Client: Which surface of the target does this minibinder cover? The target is a bacterial orotate phosphoribosyltransferase: MTMKERLMELILQHAFRYSDTPAFKLVHGGLSKFYFNCKSVTLDPEGQVLIGNLIYRAVRDLKIDAVGGLTLGADPMANATAYTSWLEKDPIQCFVVRKKAKDHGTASLIEGKVKAGNRVVVLDDVITTGGSTLQAVAACRSAGLQVVKAVVLVDRQEMDGRQNILKEVPELEALVTRDEIFERFSRKKNQ

The starting binder has 65 residues: QPPLIIIADDDIDIEDFFDAVEELGDYTPEEIEENIRQGYRDGILSLYQYQLQLKYLREYRRRQQ

Here is the predicted structure of the unmutated complex.
Amino acid sequence: MTMKERLMELILQHAFRYSDTPAFKLVHGGLSKFYFNCKSVTLDPEGQVLIGNLIYRAVRDLKIDAVGGLTLGADPMANATAYTSWLEKDPIQCFVVRKKAKDHGTASLIEGKVKAGNRVVVLDDVITTGGSTLQAVAACRSAGLQVVKAVVLVDRQEMDGRQNILKEVPELEALVTRDEIFERFSRKKNQ
Amino acid sequence: QPPLIIIADDDIDIEDFFDAVEELGDYTPEEIEENIRQGYRDGILSLYQYQLQLKYLREYRRRQQ
Repeated sequence: MTMKERLMELILQHAFRYSDTPAFKLVHGGLSKFYFNCKSVTLDPEGQVLIGNLIYRAVRDLKIDAVGGLTLGADPMANATAYTSWLEKDPIQCFVVRKKAKDHGTASLIEGKVKAGNRVVVLDDVITTGGSTLQAVAACRSAGLQVVKAVVLVDRQEMDGRQNILKEVPELEALVTRDEIFERFSRKKNQ
Repeated sequence: QPPLIIIADDDIDIEDFFDAVEELGDYTPEEIEENIRQGYRDGILSLYQYQLQLKYLREYRRRQQ
């Protein structure tokens, strides 16, 4: 069983919910039959090992300085990647993008060891419209960071998230797609 | 009919929640409240999301009369 196959099993077991009728109202979208509680995997010990390794492999040849994204969804993924990179003897920094600036003399939304000119990858746990991801991209660029890629745990493949992100970021990789998860779910349901 | 559960991947702000409620025009506020409670009972909504949505729904109802 590959790491990706094992990750999909964790998502099916702990994160993925399905309804035969549209039962989920997405705040920035329409009705869906699909819901992903991705934090049940990104905060899981095995999930962090798998995610850290898969993200590290997705970015190790890009010569990047750091990974990070919008809190809270990206935080465990960025931590797992930084931890993995150290074990691989190829350190990658991790950073956090705040939703709101901490006043009182901090002008940056970004926490972490990054500086202008650094090449970074933006992370997110699940995308619908891509809005959370793009918020993080904008914050990174305002800090002078070069965003070279986005990596997400789950692409819902709804509400144009992939398309919207690719308008602003040159490359997007999803570790898992809704179609991949639903195909695996359907096989188990039909057993 | 299964409950219709309002979902946000991140923190939902109050105006986005109100917009979602308005888009569910076929549901009364009482039905939306029950859907929120069912979403929590079924483990779909975290305690935080459950409490936040109930707080926002109370404000929505207060503004409606």

Consultant: It lies along an exposed strand and reaches the neighboring loops. Every structure here is predicted, and every statement about binding is inferred from those models, with nothing measured.

Client: What comes of changing the binder by I6L+I7V+D11R+L24A?

Consultant: Affinity is expected to fall sharply. In the starting binder's strand, I7 rests against target F24, L26 and Y35, while binder I6 and loop residue L24 touch target K25. Smaller side chains may loosen that fit, but the variant has no reliable placement to inspect.

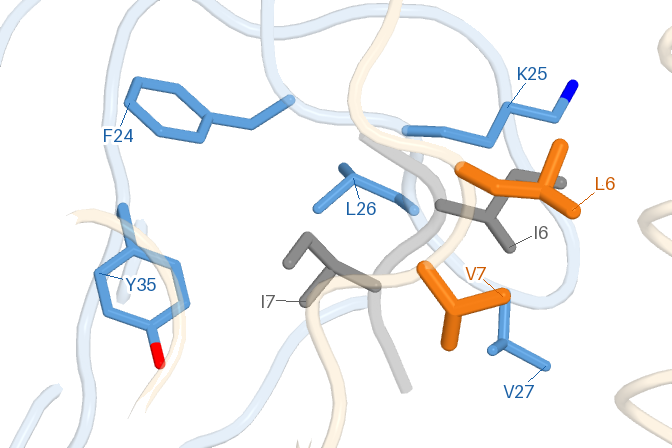
I7V and I6L beside target F24, K25, L26 and Y35, with old side chains gray, new ones orange and target residues blue. These views use one predicted model apiece and draw its polar contacts as dashes; the discussion ignores those that don't recur across predictions.

Client: How about D11K+D16N+A20E+E23D?

Consultant: This too is expected to reduce affinity greatly. On the binder's first helix, D16 originally hydrogen-bonds to target H28, and A20 and E23 meet target K25, E23 through a salt bridge. A shorter aspartate might not reach that lysine, though the new arrangement is uncertain.

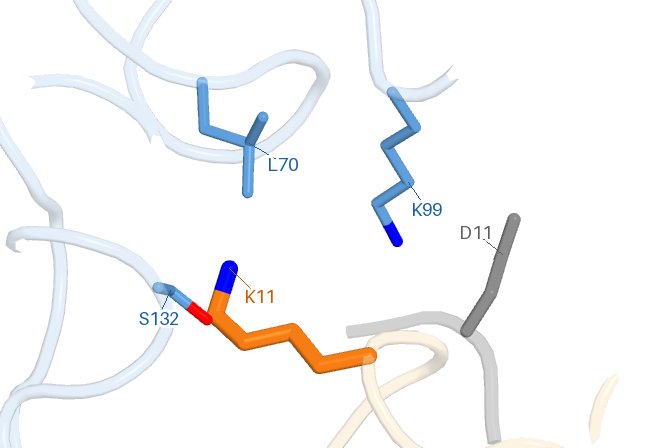
D11K, overlaid on the earlier pose, near target L70, K99 and S132.

Client: And L4N+A8D+E23A+I44V?

Consultant: Reduced affinity is expected. Binder position 23 loses its salt bridge to target K25, and position 4 gives up its packing against target A23, F24 and L31. Binder D8 and V44 keep their predecessors' partners, so the lost contacts are the likelier cause.

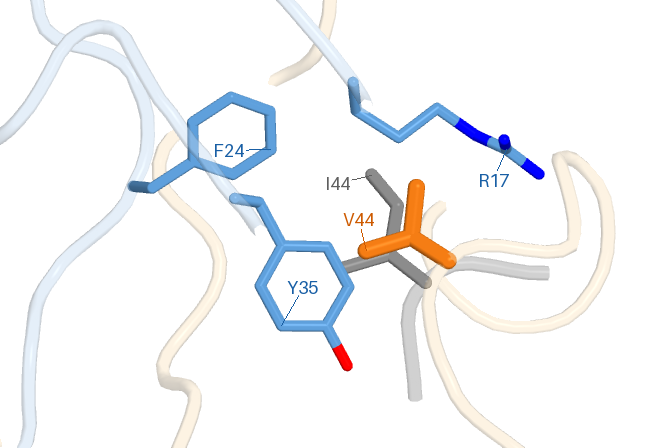
I44V with target R17, F24 and Y35.

Client: What does I6H+D9R+D10L+D11N do?

Consultant: It is expected to reduce affinity severely, and no dependable pose emerges. The changes alter the strand and strip the negative charge from a binder loop near target K39 and K99, which may spoil an electrostatic match.

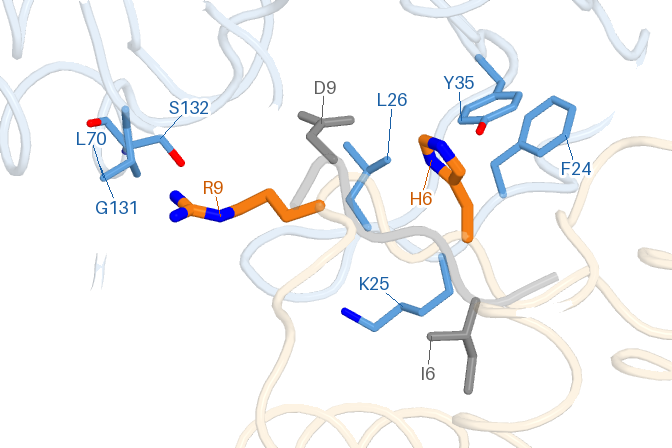
I6H and D9R, overlaid on the earlier pose, with target F24, K25, Y35 and S132.

Client: What about L24W alone?

Consultant: Predicted affinity drops. The binder's leucine lies against target K25, whereas the tryptophan variant cannot be placed with confidence. The large ring may fit poorly beside that lysine.

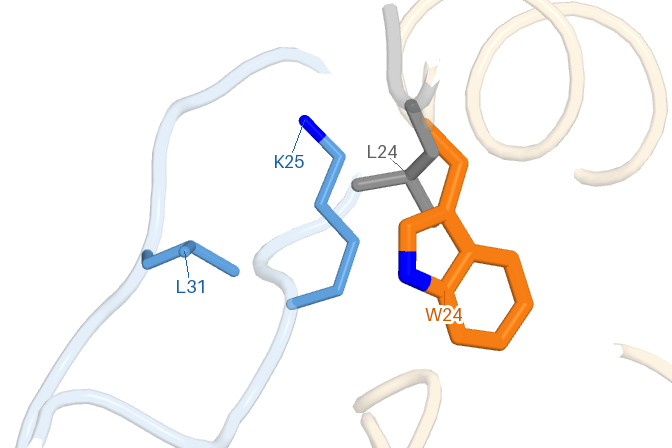
L24W near target K25 and L31.

Client: And E23Y+L24F?

Consultant: A large reduction in affinity is expected. Both original binder residues touch target K25. Tyrosine cannot keep the salt bridge, and phenylalanine again puts a ring at position 24, but without a trustworthy pose either explanation is tentative.

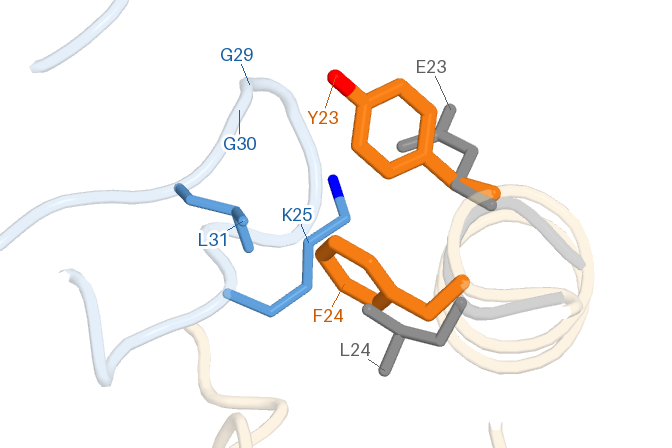
E23Y and L24F, overlaid on the earlier pose, near target K25 and L31.

Client: How does I6K+I7E+D9G+D42S fare?

Consultant: Expected affinity is far lower, with no settled placement. Binder position 7 brings a charge to the hydrophobic patch of target F24, L26 and Y35, and position 6 brings a lysine toward target K25. Both are plausible penalties.

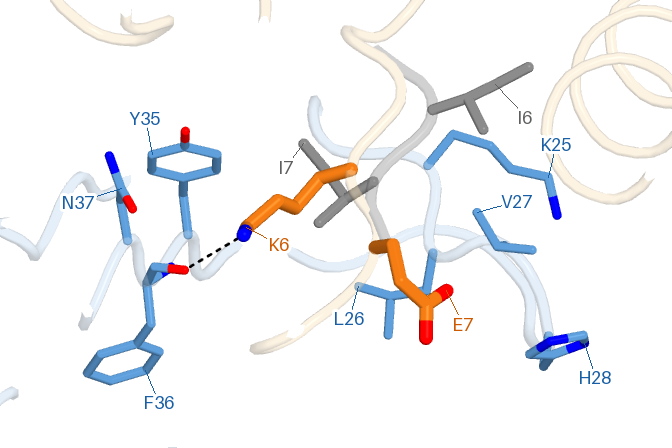
I6K and I7E with target K25, L26, V27 and Y35.

Client: What happens with P3E+D9E?

Consultant: Affinity is expected to stay about level, so the starting binder remains the working design. Binder position 9 trades a backbone hydrogen bond to target K39 for a bond to the backbone of target V27. Binder E3 makes no lasting contact, and D16 loses its bond to target H28. Gains and losses may cancel.

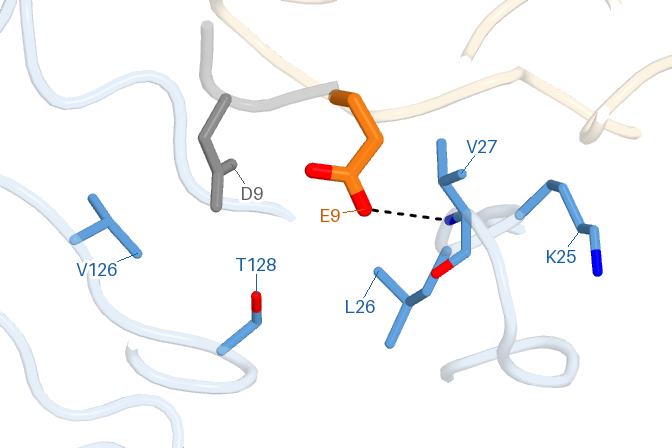
D9E near target K25, V27 and V126.

Client: What about L4V?

Consultant: This change is expected to enhance affinity, and it enters the working design. The leucine, just before the binder's strand, sits against target A23, F24 and L31, while valine only grazes A23. That lost packing does not explain the gain.

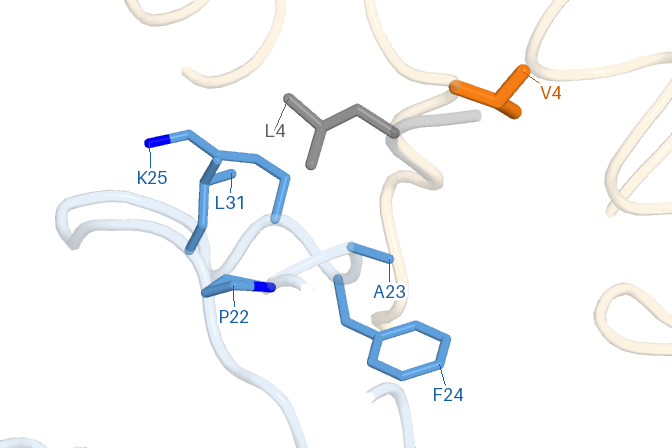
L4V beside target A23, F24 and L31.

Client: From there, what does A20S+E23H give?

Consultant: It is expected to reduce affinity. Both new helix residues touch target K25, but binder E23's salt bridge to it disappears, along with the hydrogen bonds E23 makes to target H28 in the working design. Contact alone seems a poor substitute for the acidic group.

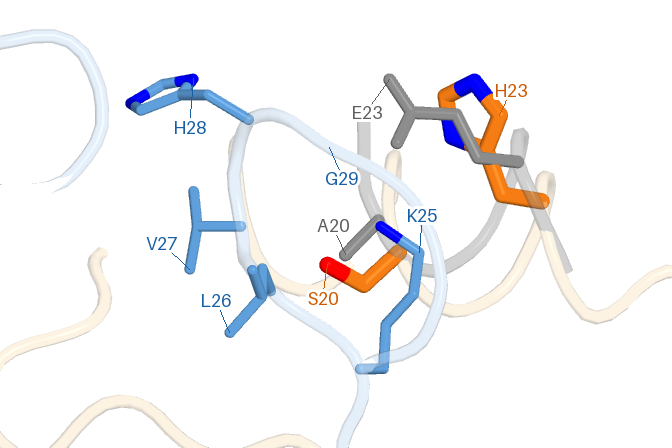
E23H and A20S with target K25, V27 and H28.

Client: And I6L+D11W?

Consultant: Predicted affinity falls steeply. In the working design, binder I6 pairs its backbone with target A23 and K25; leucine merely leans on K25. Binder W11 lies against target K99 but forfeits D11's salt bridge to target K39. Either loss could matter, apparently more than easing repulsion near target D125.

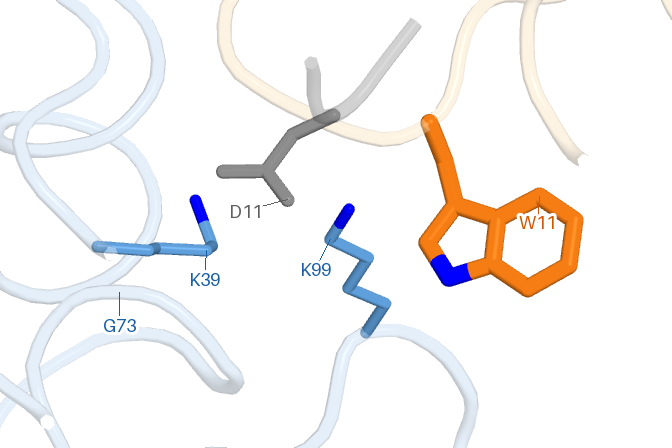
D11W near target K39, G73 and K99.

Client: How does I5F+D16E compare?

Consultant: Enhanced affinity is expected, and both changes are carried forward. Binder I5 touches target A23 and L31, whereas F5 forms backbone hydrogen bonds with target A23 and K25 and nestles against A23 and F24. Binder I7 also gains contact with target L26, though position 16 loses its bond to target H28. A better-seated strand is plausible, but neither change is tested alone.

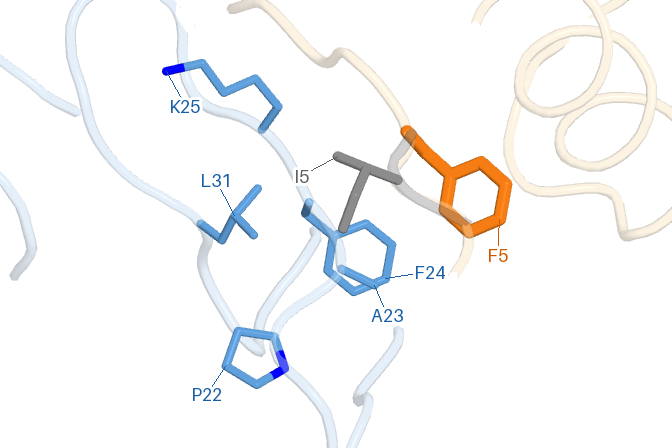
I5F with target A23, F24, K25 and L31.

Client: What follows from A8L+I12T+E30D+L52T?

Consultant: Together they are expected to enhance affinity, giving a new working design. In the binder's loop, L8 now brushes target V27 and T12 settles more firmly against it; helix positions 30 and 52 have no stable target contact. Elsewhere, binder I7, D9 and D10 gain hydrogen bonds to target V27, H28 and L72, respectively, while the first helix loses some contact. The loop may be better arranged, though no single change can take the credit.

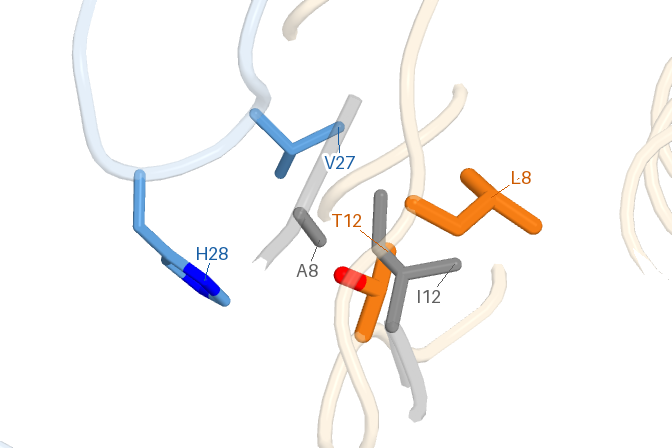
I12T and A8L beside target V27 and H28.

Client: What about V4Y+D11V+E16A+Q49R?

Consultant: That set is expected to reduce affinity heavily, leaving the placement unresolved. In the working design, binder E16 hydrogen-bonds to target H28 and binder D11 touches target K99. Replacing both acids with nonpolar residues may undo those interactions.

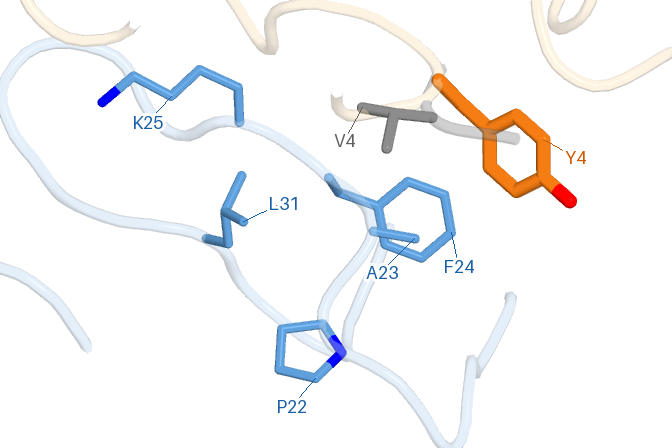
V4Y near target P22, A23, K25 and L31.

Client: And V4K+F5I+L8A+D42E?

Consultant: Much weaker binding is predicted. The pose shifts: backbone pairing with target A23 and K25 passes from binder positions 5 and 7 to 6 and 8. Small A8 now faces target F24 and Y35, and binder I7 loses target F24, suggesting that the slipped strand covers this patch poorly.

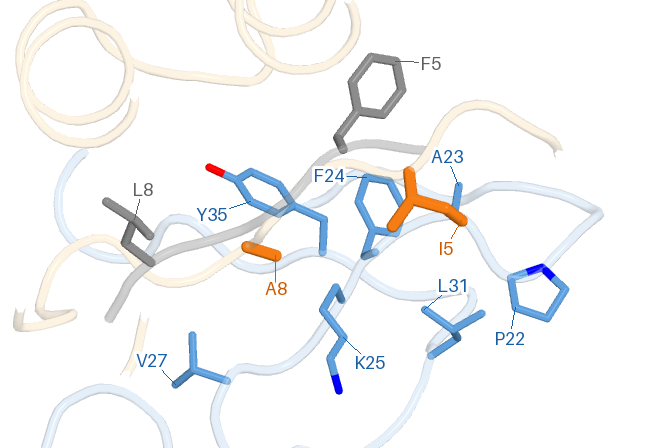
F5I and L8A with target A23, F24, K25 and Y35.

Client: Which design comes out best overall?

Consultant: The one carrying L4V+I5F+A8L+I12T+D16E+E30D+L52T, which is expected to enhance affinity greatly over the start and has a confidently modelled interface: QPPVFIILDDDTDIEEFFDAVEELGDYTPDEIEENIRQGYRDGILSLYQYQTQLKYLREYRRRQQ

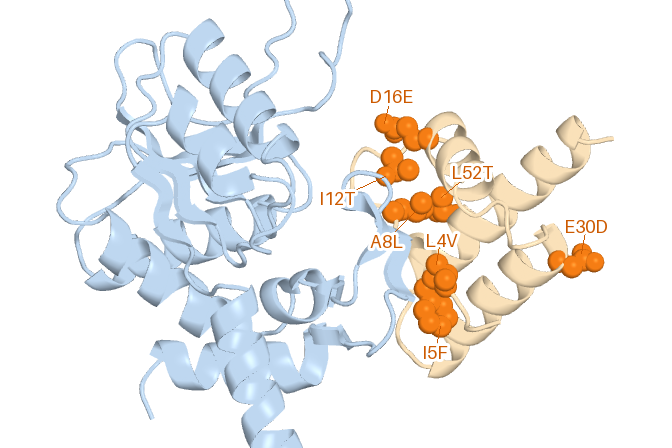
The final complex, with the target pale blue, the binder pale orange and side chains that differ from the start as orange spheres.

Client: So what does this target want from a binder?

Consultant: The predictions favor a strand whose backbone pairs with target A23, K25 and V27, with hydrophobic binder F5, I7 and I44 covering the patch of target F24, L26 and Y35. Around target K25, they favor aliphatic binder I6 and L24 and the negative charge of E23. They also favor an acidic binder loop, with D9 joining helix residue E16 at target H28, D10 bridging to target K39, and D11 beside target K99. Valine is preferred to leucine at binder position 4.

They disfavor aromatic bulk at binder position 24, loss of E23 or the loop's acids, and replacements of I6 or I7. Most of those warnings come from combined changes, so the blame on any one residue remains an inference.